Client: The target is L-2,4-diaminobutyric acid acetyltransferase from Gammaproteobacteria, and its sequence is: MKIRRPRAADGARVWHLVENSGVLDRNSAYVYLLLCSHFSDTCAIAEQDDQLLGFVTGYRLPERPQTWFVWQVGVSARARGRGLGKRLLHAVLNRHDDLNTIEATVSPSNRASRALFGSIARELHAPLRESDGFESHLFPAAHEDEPALRIGPFSARPTQDRPAGVALPRRQLI
The binder is a 64-residue minibinder, and it starts as: MNILEKYLKFMGLSEEEAKEEMKEIFEAAEEAKKEGKITAKEARNFKKEALLLYALVAYLKKKN

Folding the sequences together gives this model.
């Protein structure tokens, strides 16, 4: 299994995984094209034998570039139960030492995503907060039915106890 | 307005204009949700799309 940055052509593959899942929130194929092309550095895909097994898409917030806004995490049915969602998140986090906050919108009923983000927050030893609403820092008085999850701030992982060039899962820090 | 139409509109805006357009979409989505015209999930998706398009304009302007 290989985890890598997507390319523009991978956008259609991600779209098809979402469409075939029956459980993931659907988006226009154009959304995945934009994320996989322009924002590829803050996305990751997992593949094996030319099959897409999972993905994470997101981008840095324009006015808070140390905050990674996670658009969506998806894992194929055959690849579930292997911690792949967490591995995908770590692949992006390990790529960007300056990220200190994760944000995402997650419906109250999406237990799998909430468990995933809860697990990441514990590994990072970071606070997990629900805000009053999506992008509440842009709209101070706004309230929404679907809270935004925020993890952070978290610190850069210590590197003094590891070989140079080895990426460690963030869950081993703190 | 579908995502391609929104994209074309945003690509013609300055970074400051794109931020204001995003804020207007946020307000419109929230009002439509409160009026029962769209679901909470639909409002969230409109807001996420607008933020993505603003992020794209901001990203491309910094590249130039």

Consultant: Every structure and every binding effect discussed here is computed, not measured.

Client: Take K19Y in helix 2 with L56Q in helix 3. If both go into the binder, is the complex with the target predicted to be more or less stable?

Consultant: Far less stable, by prediction, so the starting sequence stays the working design. There, binder Lys19 forms a salt bridge with target Glu63, and binder Leu56 lies against target His38 and Phe39. The mutant's modelled placement is too uncertain to read new contacts from. Losing a positive charge beside Glu63 and putting a polar side chain against Phe39 may both hurt, but the two changes can't be separated.

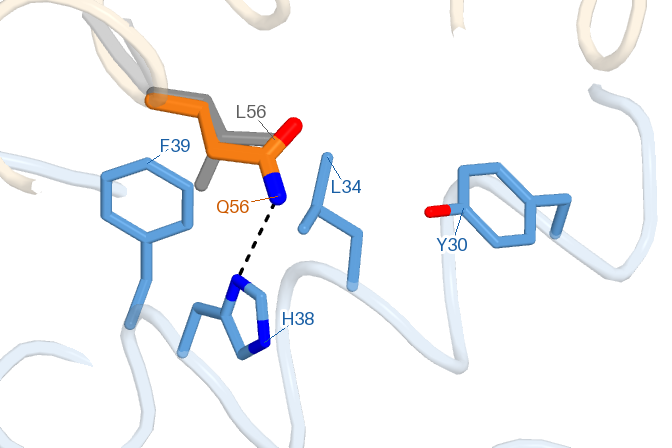
Close-up of L56Q beside target Tyr30, Leu34, His38 and Phe39, with the old side chain gray, the new one orange and the target's residues blue. In every panel, a dashed line is a polar contact in that particular model; the text goes by what most predictions agree on, which may be fewer bonds.

Client: Now K19E and K23N, both in helix 2. Should this mutant bind the target worse than the working design?

Consultant: Yes, worse is the prediction, and the working design is kept. Binder Lys19 pairs with target Glu63, while binder Lys23 rests on target Phe139. In the mutant, Glu19 sets a negative charge near the negative Glu63, with the binder's own Glu15 close by as well, and Asn23 holds no steady contact. Charge repulsion is the likely reason, though the shorter Asn23 may contribute.

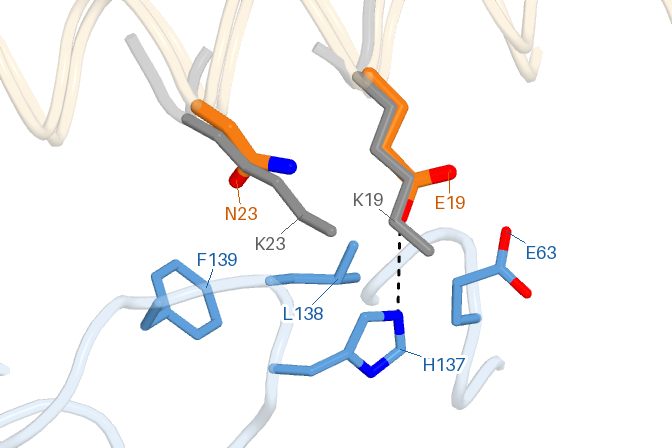
Close-up of K19E and K23N beside target Glu63, His137, Leu138 and Phe139.

Client: What happens to predicted binding with K23R in helix 2 plus R44Q, K47T and L60N in helix 3?

Consultant: It likely stays put, so nothing is carried forward. Binder Arg44 bridges to target Asp25 and Glu146; Gln44 keeps only Glu146, through a hydrogen bond to its backbone. Lys47 gives up a salt bridge with target Glu144, and Thr47 finds little in its place. Arg23 and Asn60 add almost nothing. Elsewhere, binder Tyr59 gains a hydrogen bond to the backbone of target Arg60. Gains and losses may simply offset each other.

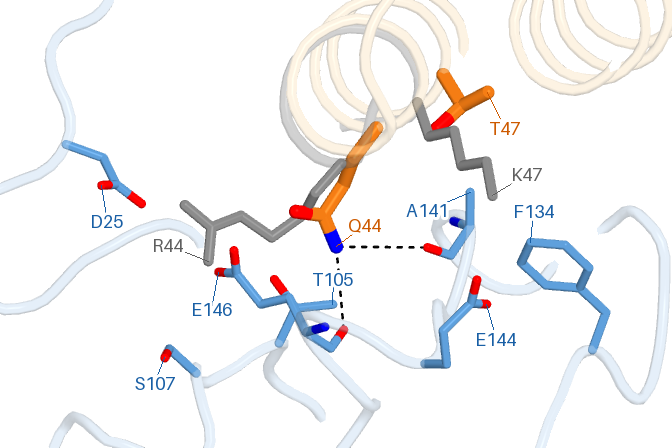
Close-up of R44Q and K47T, with target Asp25, Thr105, Ser107, Phe134, Ala141, Glu144 and Glu146 drawn.

Client: E30K and K33M sit in helix 2. Does that mutant hold on to the target more tightly?

Consultant: Seemingly not; its predicted grip stays similar, and the working design is unchanged. Binder Glu30 and Lys33 both sit only at the fringe of target His143 and Glu144. Lys30 reaches nothing steadily, and Met33 merely brushes target Asp145. With so little contact before or after, a small effect is unsurprising.

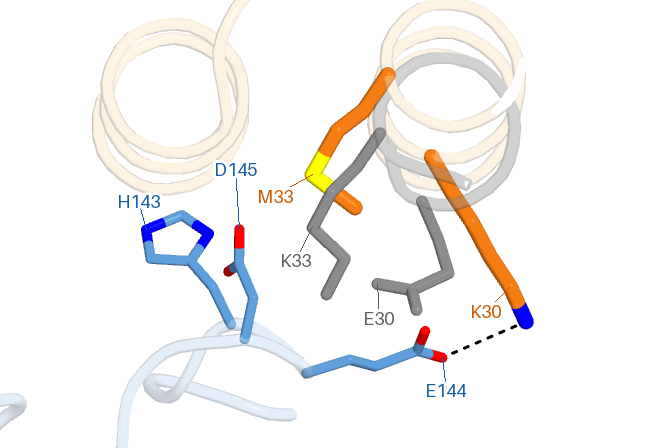
Close-up of K33M and E30K near target His143, Glu144 and Asp145.

Client: How is the predicted favourability of binding affected by F26M in helix 2 with R44Y, A58V and Y59T in helix 3?

Consultant: It goes up, and all four changes enter the working design. Met26 keeps target Phe139 but gives up Phe134 and Glu135. Tyr44 trades the salt bridges to target Asp25 and Glu146 for a hydrogen bond to Thr105 and contact with Phe134. Val58 now presses on target Pro62, which Ala58 scarcely met. Thr59 loses most of the old tyrosine's hold on target Phe39, though binder Ala55 picks that residue up. The larger nonpolar Val58 may help, but no single change can be credited.

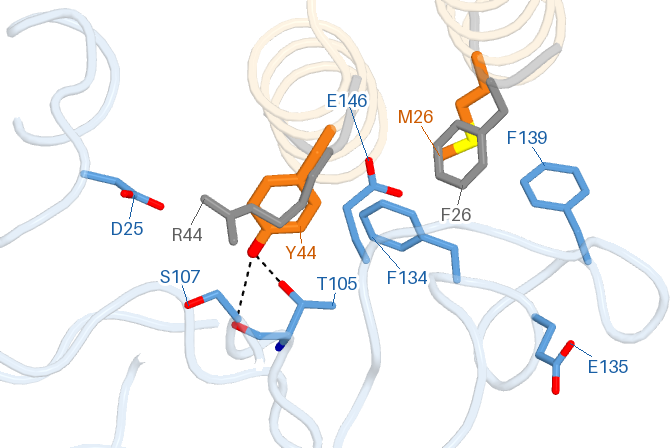
Close-up of R44Y and F26M, with target Asp25, Thr105, Ser107, Phe134, Glu135, Phe139 and Glu146 drawn.

Client: With K48L and L52W in helix 3, is the modelled complex more or less stable?

Consultant: Far less stable, as predicted, so neither change is kept. Binder Lys48 lies along target Trp71 and Phe134, and binder Leu52 sits among target Phe39, Tyr59 and Trp71. The mutant has no placement reliable enough to compare. Trp52 is much bulkier than leucine and may not fit among those rings, but K48L could share the blame.

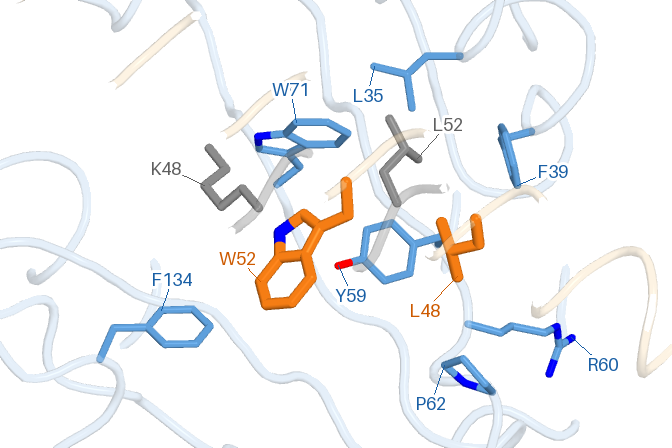
Close-up of L52W and K48L beside target Leu35, Phe39, Tyr59, Arg60, Pro62, Trp71 and Phe134.

Client: Next, L52K, Y54G, A55K and L56F, all in helix 3. Is this mutant expected to bind worse than the working design?

Consultant: Yes, far worse by prediction, and the working design stands. Leu52, Ala55 and Leu56 all touch target Phe39, while binder Tyr54 leans on target Pro62 and hydrogen-bonds to Glu63. Again the mutant's position can't be trusted in detail. Two lysines placed among nonpolar and aromatic residues are a plausible cause; the parts played by Gly54 and Phe56 stay unknown.

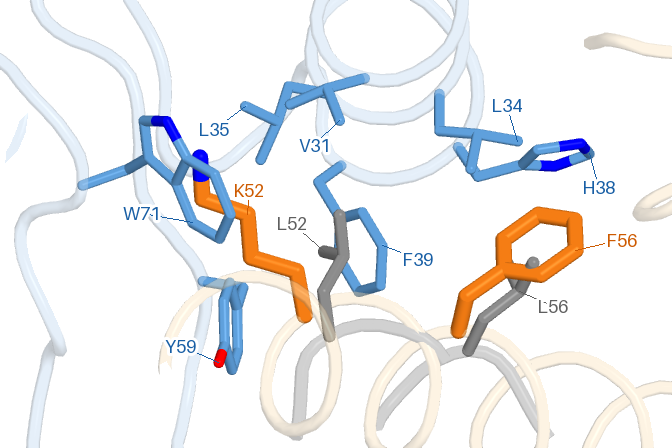
Close-up of L52K and L56F, the mutant laid onto the earlier design's pose, with target Val31, Leu34, Leu35, His38, Phe39, Tyr59 and Trp71 drawn.

Client: What happens to predicted binding with K19M in helix 2 and A55G in helix 3?

Consultant: It likely goes down, and by a lot, so the working design remains. Met19 can't form the salt bridge that Lys19 makes with target Glu63, and only grazes that residue. Ala55 touches target Phe39, Tyr59 and Pro62; Gly55 has no side chain and keeps only faint contact with Phe39 and Pro62. Either loss could matter.

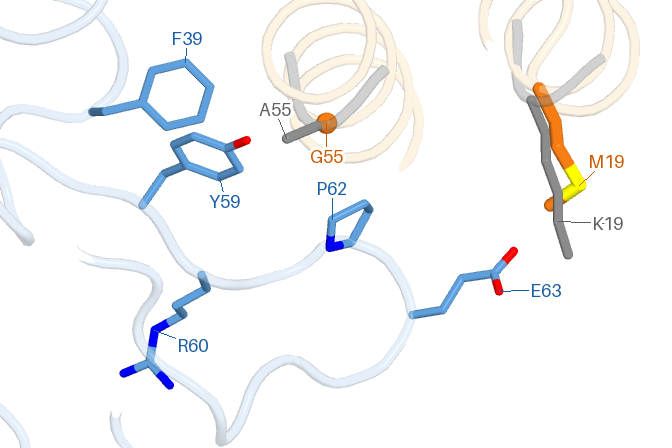
Close-up of A55G and K19M beside target Phe39, Tyr59, Arg60, Pro62 and Glu63.

Client: Does the mutant with E49G and Y54H, both in helix 3, hold on more tightly?

Consultant: Seemingly not; its predicted grip loosens greatly, and neither change is adopted. His54 still meets target Pro62 but loses the hydrogen bond to Glu63. Glu49 has only slight contact with target Val31 and Trp71, and Gly49 has less. Binder Leu51 also comes away from target Tyr59 and Pro62. The lost hydrogen bond may count, as may glycine's tendency to loosen a helix.

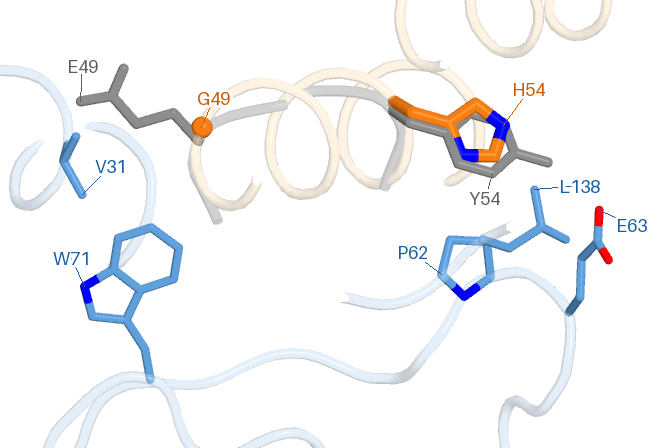
Close-up of Y54H and E49G, with target Val31, Pro62, Glu63, Trp71 and Leu138 drawn.

Client: How do K47R, L52Y, A55L and L56R, all in helix 3, affect the predicted favourability of binding?

Consultant: It goes down sharply, and the working design is retained. Lys47 pairs with target Glu144, and the other three positions meet target Phe39. No dependable placement emerges for the mutant. Larger side chains at 52 and 55 and a charge at 56 probably suit this nonpolar patch poorly, though the result doesn't rank them.

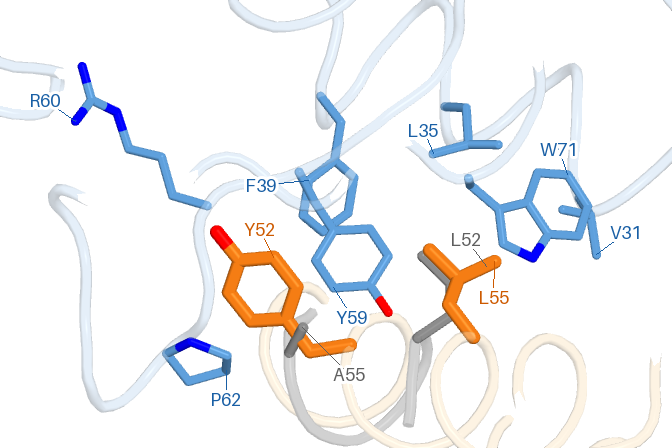
Close-up of L52Y and A55L beside target Val31, Leu35, Phe39, Tyr59, Arg60, Pro62 and Trp71.

Client: If I3V in helix 1 and K33E in helix 2 go in, is the complex predicted to be more or less stable?

Consultant: About equally stable, so the working design doesn't move. Ile3 touches target Tyr30; Val3 keeps that and adds Ser28. Lys33 only skims target Glu144, and Glu33 has no steady contact. Binder Leu52 gains target Val31. Swapping one nonpolar side chain for a similar one likely changes little.

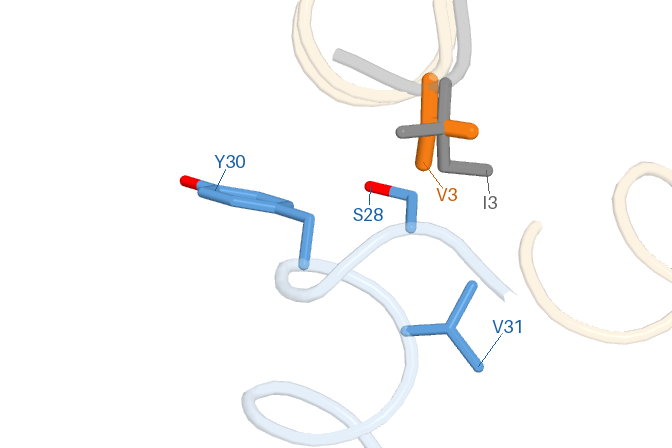
Close-up of I3V beside target Ser28, Tyr30 and Val31.

Client: And I3M in helix 1 with E30R in helix 2: should that bind worse than the working design?

Consultant: No, about the same is the prediction, and neither change is carried forward. Met3 meets target Ser28, Tyr30 and Val31, where Ile3 has only Tyr30. Arg30 now lies on target Phe139, where Glu30 has nothing steady, and Met26 reaches Glu135. The contacts don't explain why these additions bring no gain.

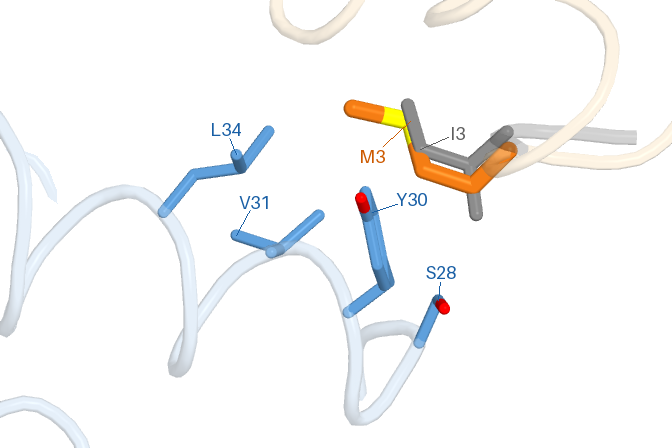
Close-up of I3M beside target Ser28, Tyr30, Val31 and Leu34.

Client: What happens to predicted binding with M26E in helix 2 and L53I in helix 3?

Consultant: It likely falls a long way, so the working design is kept. Met26 rests on target Phe139; Glu26 loses that and only skims Leu138. Position 53 stays at the edge of target Leu34 either way. Binder Tyr7 also lets go of Leu34. A charged side chain is probably a poor match for Phe139, though L53I isn't tested apart.

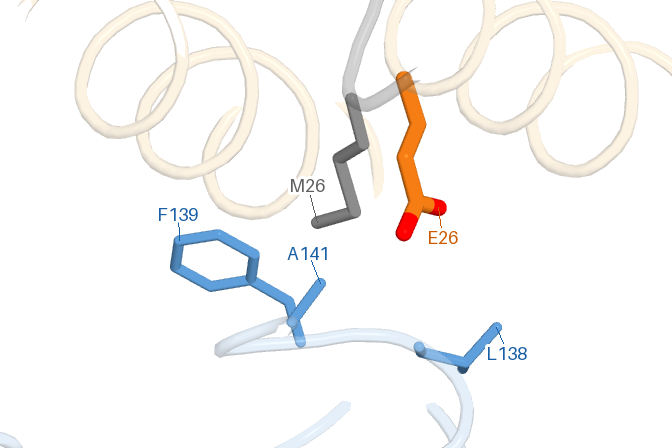
Close-up of M26E beside target Leu138, Phe139 and Ala141.

Client: Does the mutant with I3M and Y7W, both in helix 1, hold on to the target more tightly?

Consultant: Seemingly yes, by prediction, and both changes join the working design. Met3 again spans target Ser28, Tyr30 and Val31. Tyr7 touches only target Leu34, whereas Trp7 covers Tyr30, Leu33 and Leu34. Binder Leu52 and Leu56 also reach Leu34. Since I3M brings no gain alongside E30R, the larger aromatic Trp7 is the likelier source, but that isn't proven.

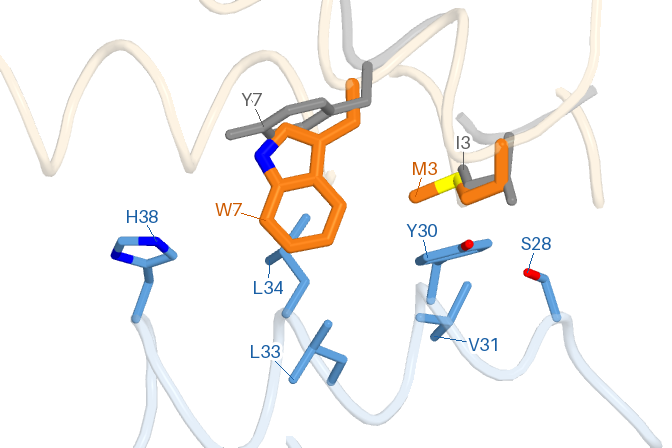
Close-up of I3M and Y7W beside target Ser28, Tyr30, Val31, Leu33, Leu34 and His38.

Client: How is the predicted favourability of binding affected by L4F in helix 1 and K48R in helix 3?

Consultant: It goes down, and the working design stays as it is. Phe4 keeps Leu4's contact with target Tyr30. Lys48 touches target Phe69 and Trp71; Arg48 gives up Phe69 for Pro140. Trp7 loses Leu33, and Leu52 loses Leu34. The bulkier side chains may disturb their neighbours, but which one does so is unclear.

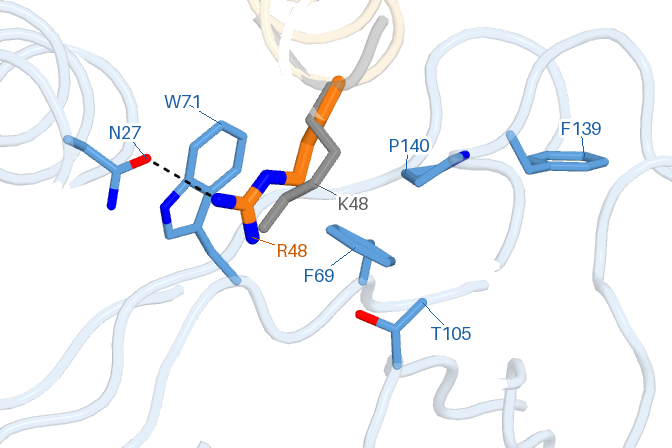
Close-up of K48R, with target Asn27, Phe69, Trp71, Thr105, Phe139 and Pro140 drawn.

Client: With Y44R and T59E in helix 3, is the complex predicted to be more or less stable?

Consultant: More stable, and both changes are carried forward. Tyr44 hydrogen-bonds to target Thr105 and touches Phe139 and His143; Arg44 keeps contact with Thr105 and adds Glu146, an opposite charge. Glu59 rests on target Phe39, which Thr59 hardly meets. Lys33 gains a salt bridge with Asp145, while Leu51 loses Phe139 and Ala55 loses Phe39. These mixed contacts don't clearly account for the gain.

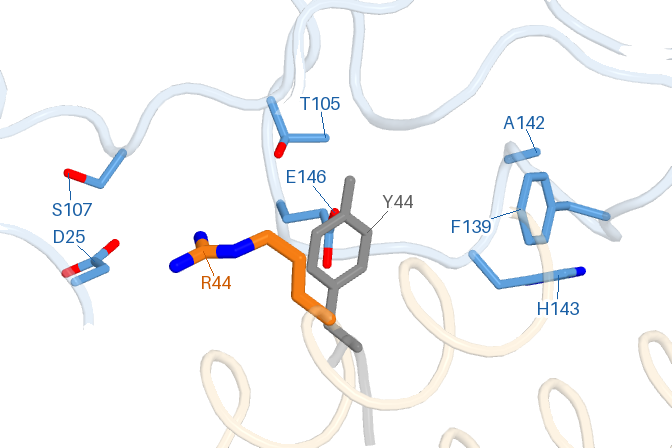
Close-up of Y44R beside target Asp25, Thr105, Ser107, Phe139, Ala142, His143 and Glu146.

Client: Should the mutant with E30R and K33L, both in helix 2, bind worse than the working design?

Consultant: No, about the same by prediction, so it isn't adopted. Arg30 forms a salt bridge with target Glu135, where Glu30 only nears His143. Leu33 loses Lys33's salt bridge with Asp145. Lys47 also pairs with Glu135, and Met26 meets Leu138. One charge pair gained for another lost may leave the balance level.

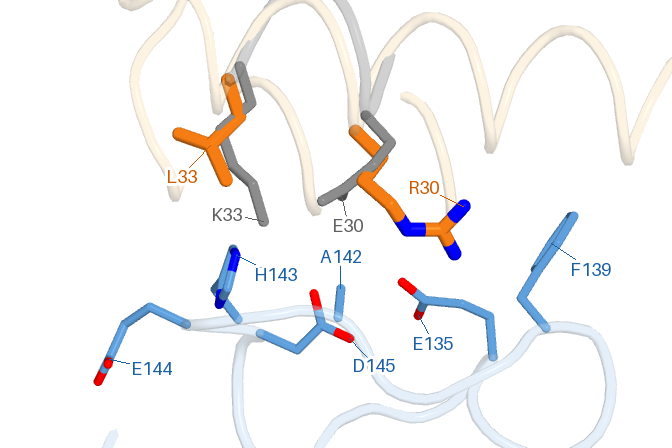
Close-up of E30R and K33L, with target Glu135, Phe139, Ala142, His143, Glu144 and Asp145 drawn.

Client: Which design comes out best overall?

Consultant: The one carrying Y44R and T59E, predicted to bind far better than the start. Against the starting sequence it has I3M, Y7W, F26M, A58V and Y59E, with Arg44 restored: MNMLEKWLKFMGLSEEEAKEEMKEIMEAAEEAKKEGKITAKEARNFKKEALLLYALVVELKKKN

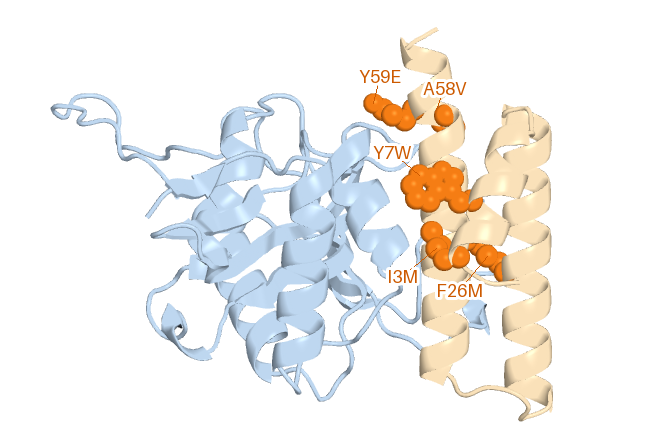
The whole final complex, target pale blue and binder pale orange, with the side chains that differ from the start as orange spheres.

Client: So what does this target want from a binder?

Consultant: The predictions favor a nonpolar core in helix 3: Leu52 and Leu56 against target Leu34 and Phe39, with small Ala55 beside Tyr59 and Pro62. Every mutant altering any of these is predicted far worse, though always with other changes present. Tyr54 seems worth keeping for Pro62 and Glu63, and so does Lys19 for its charge opposite Glu63; those changes, too, never come alone. Lys48 looks best left as it is, with the same doubt.

In helix 1, a broad aromatic at 7 and a flexible nonpolar side chain at 3 suit target Tyr30 and its neighbours. At 26, a nonpolar side chain suits Phe139, and a negative charge is best avoided. Positions 30 and 33 tolerate varied side chains, so they promise little. Position 44 is unsettled, since Tyr and Arg each arrive in an improved mutant. Above all, avoid charge or excess bulk in the helix 3 core, and negative charge near Glu63.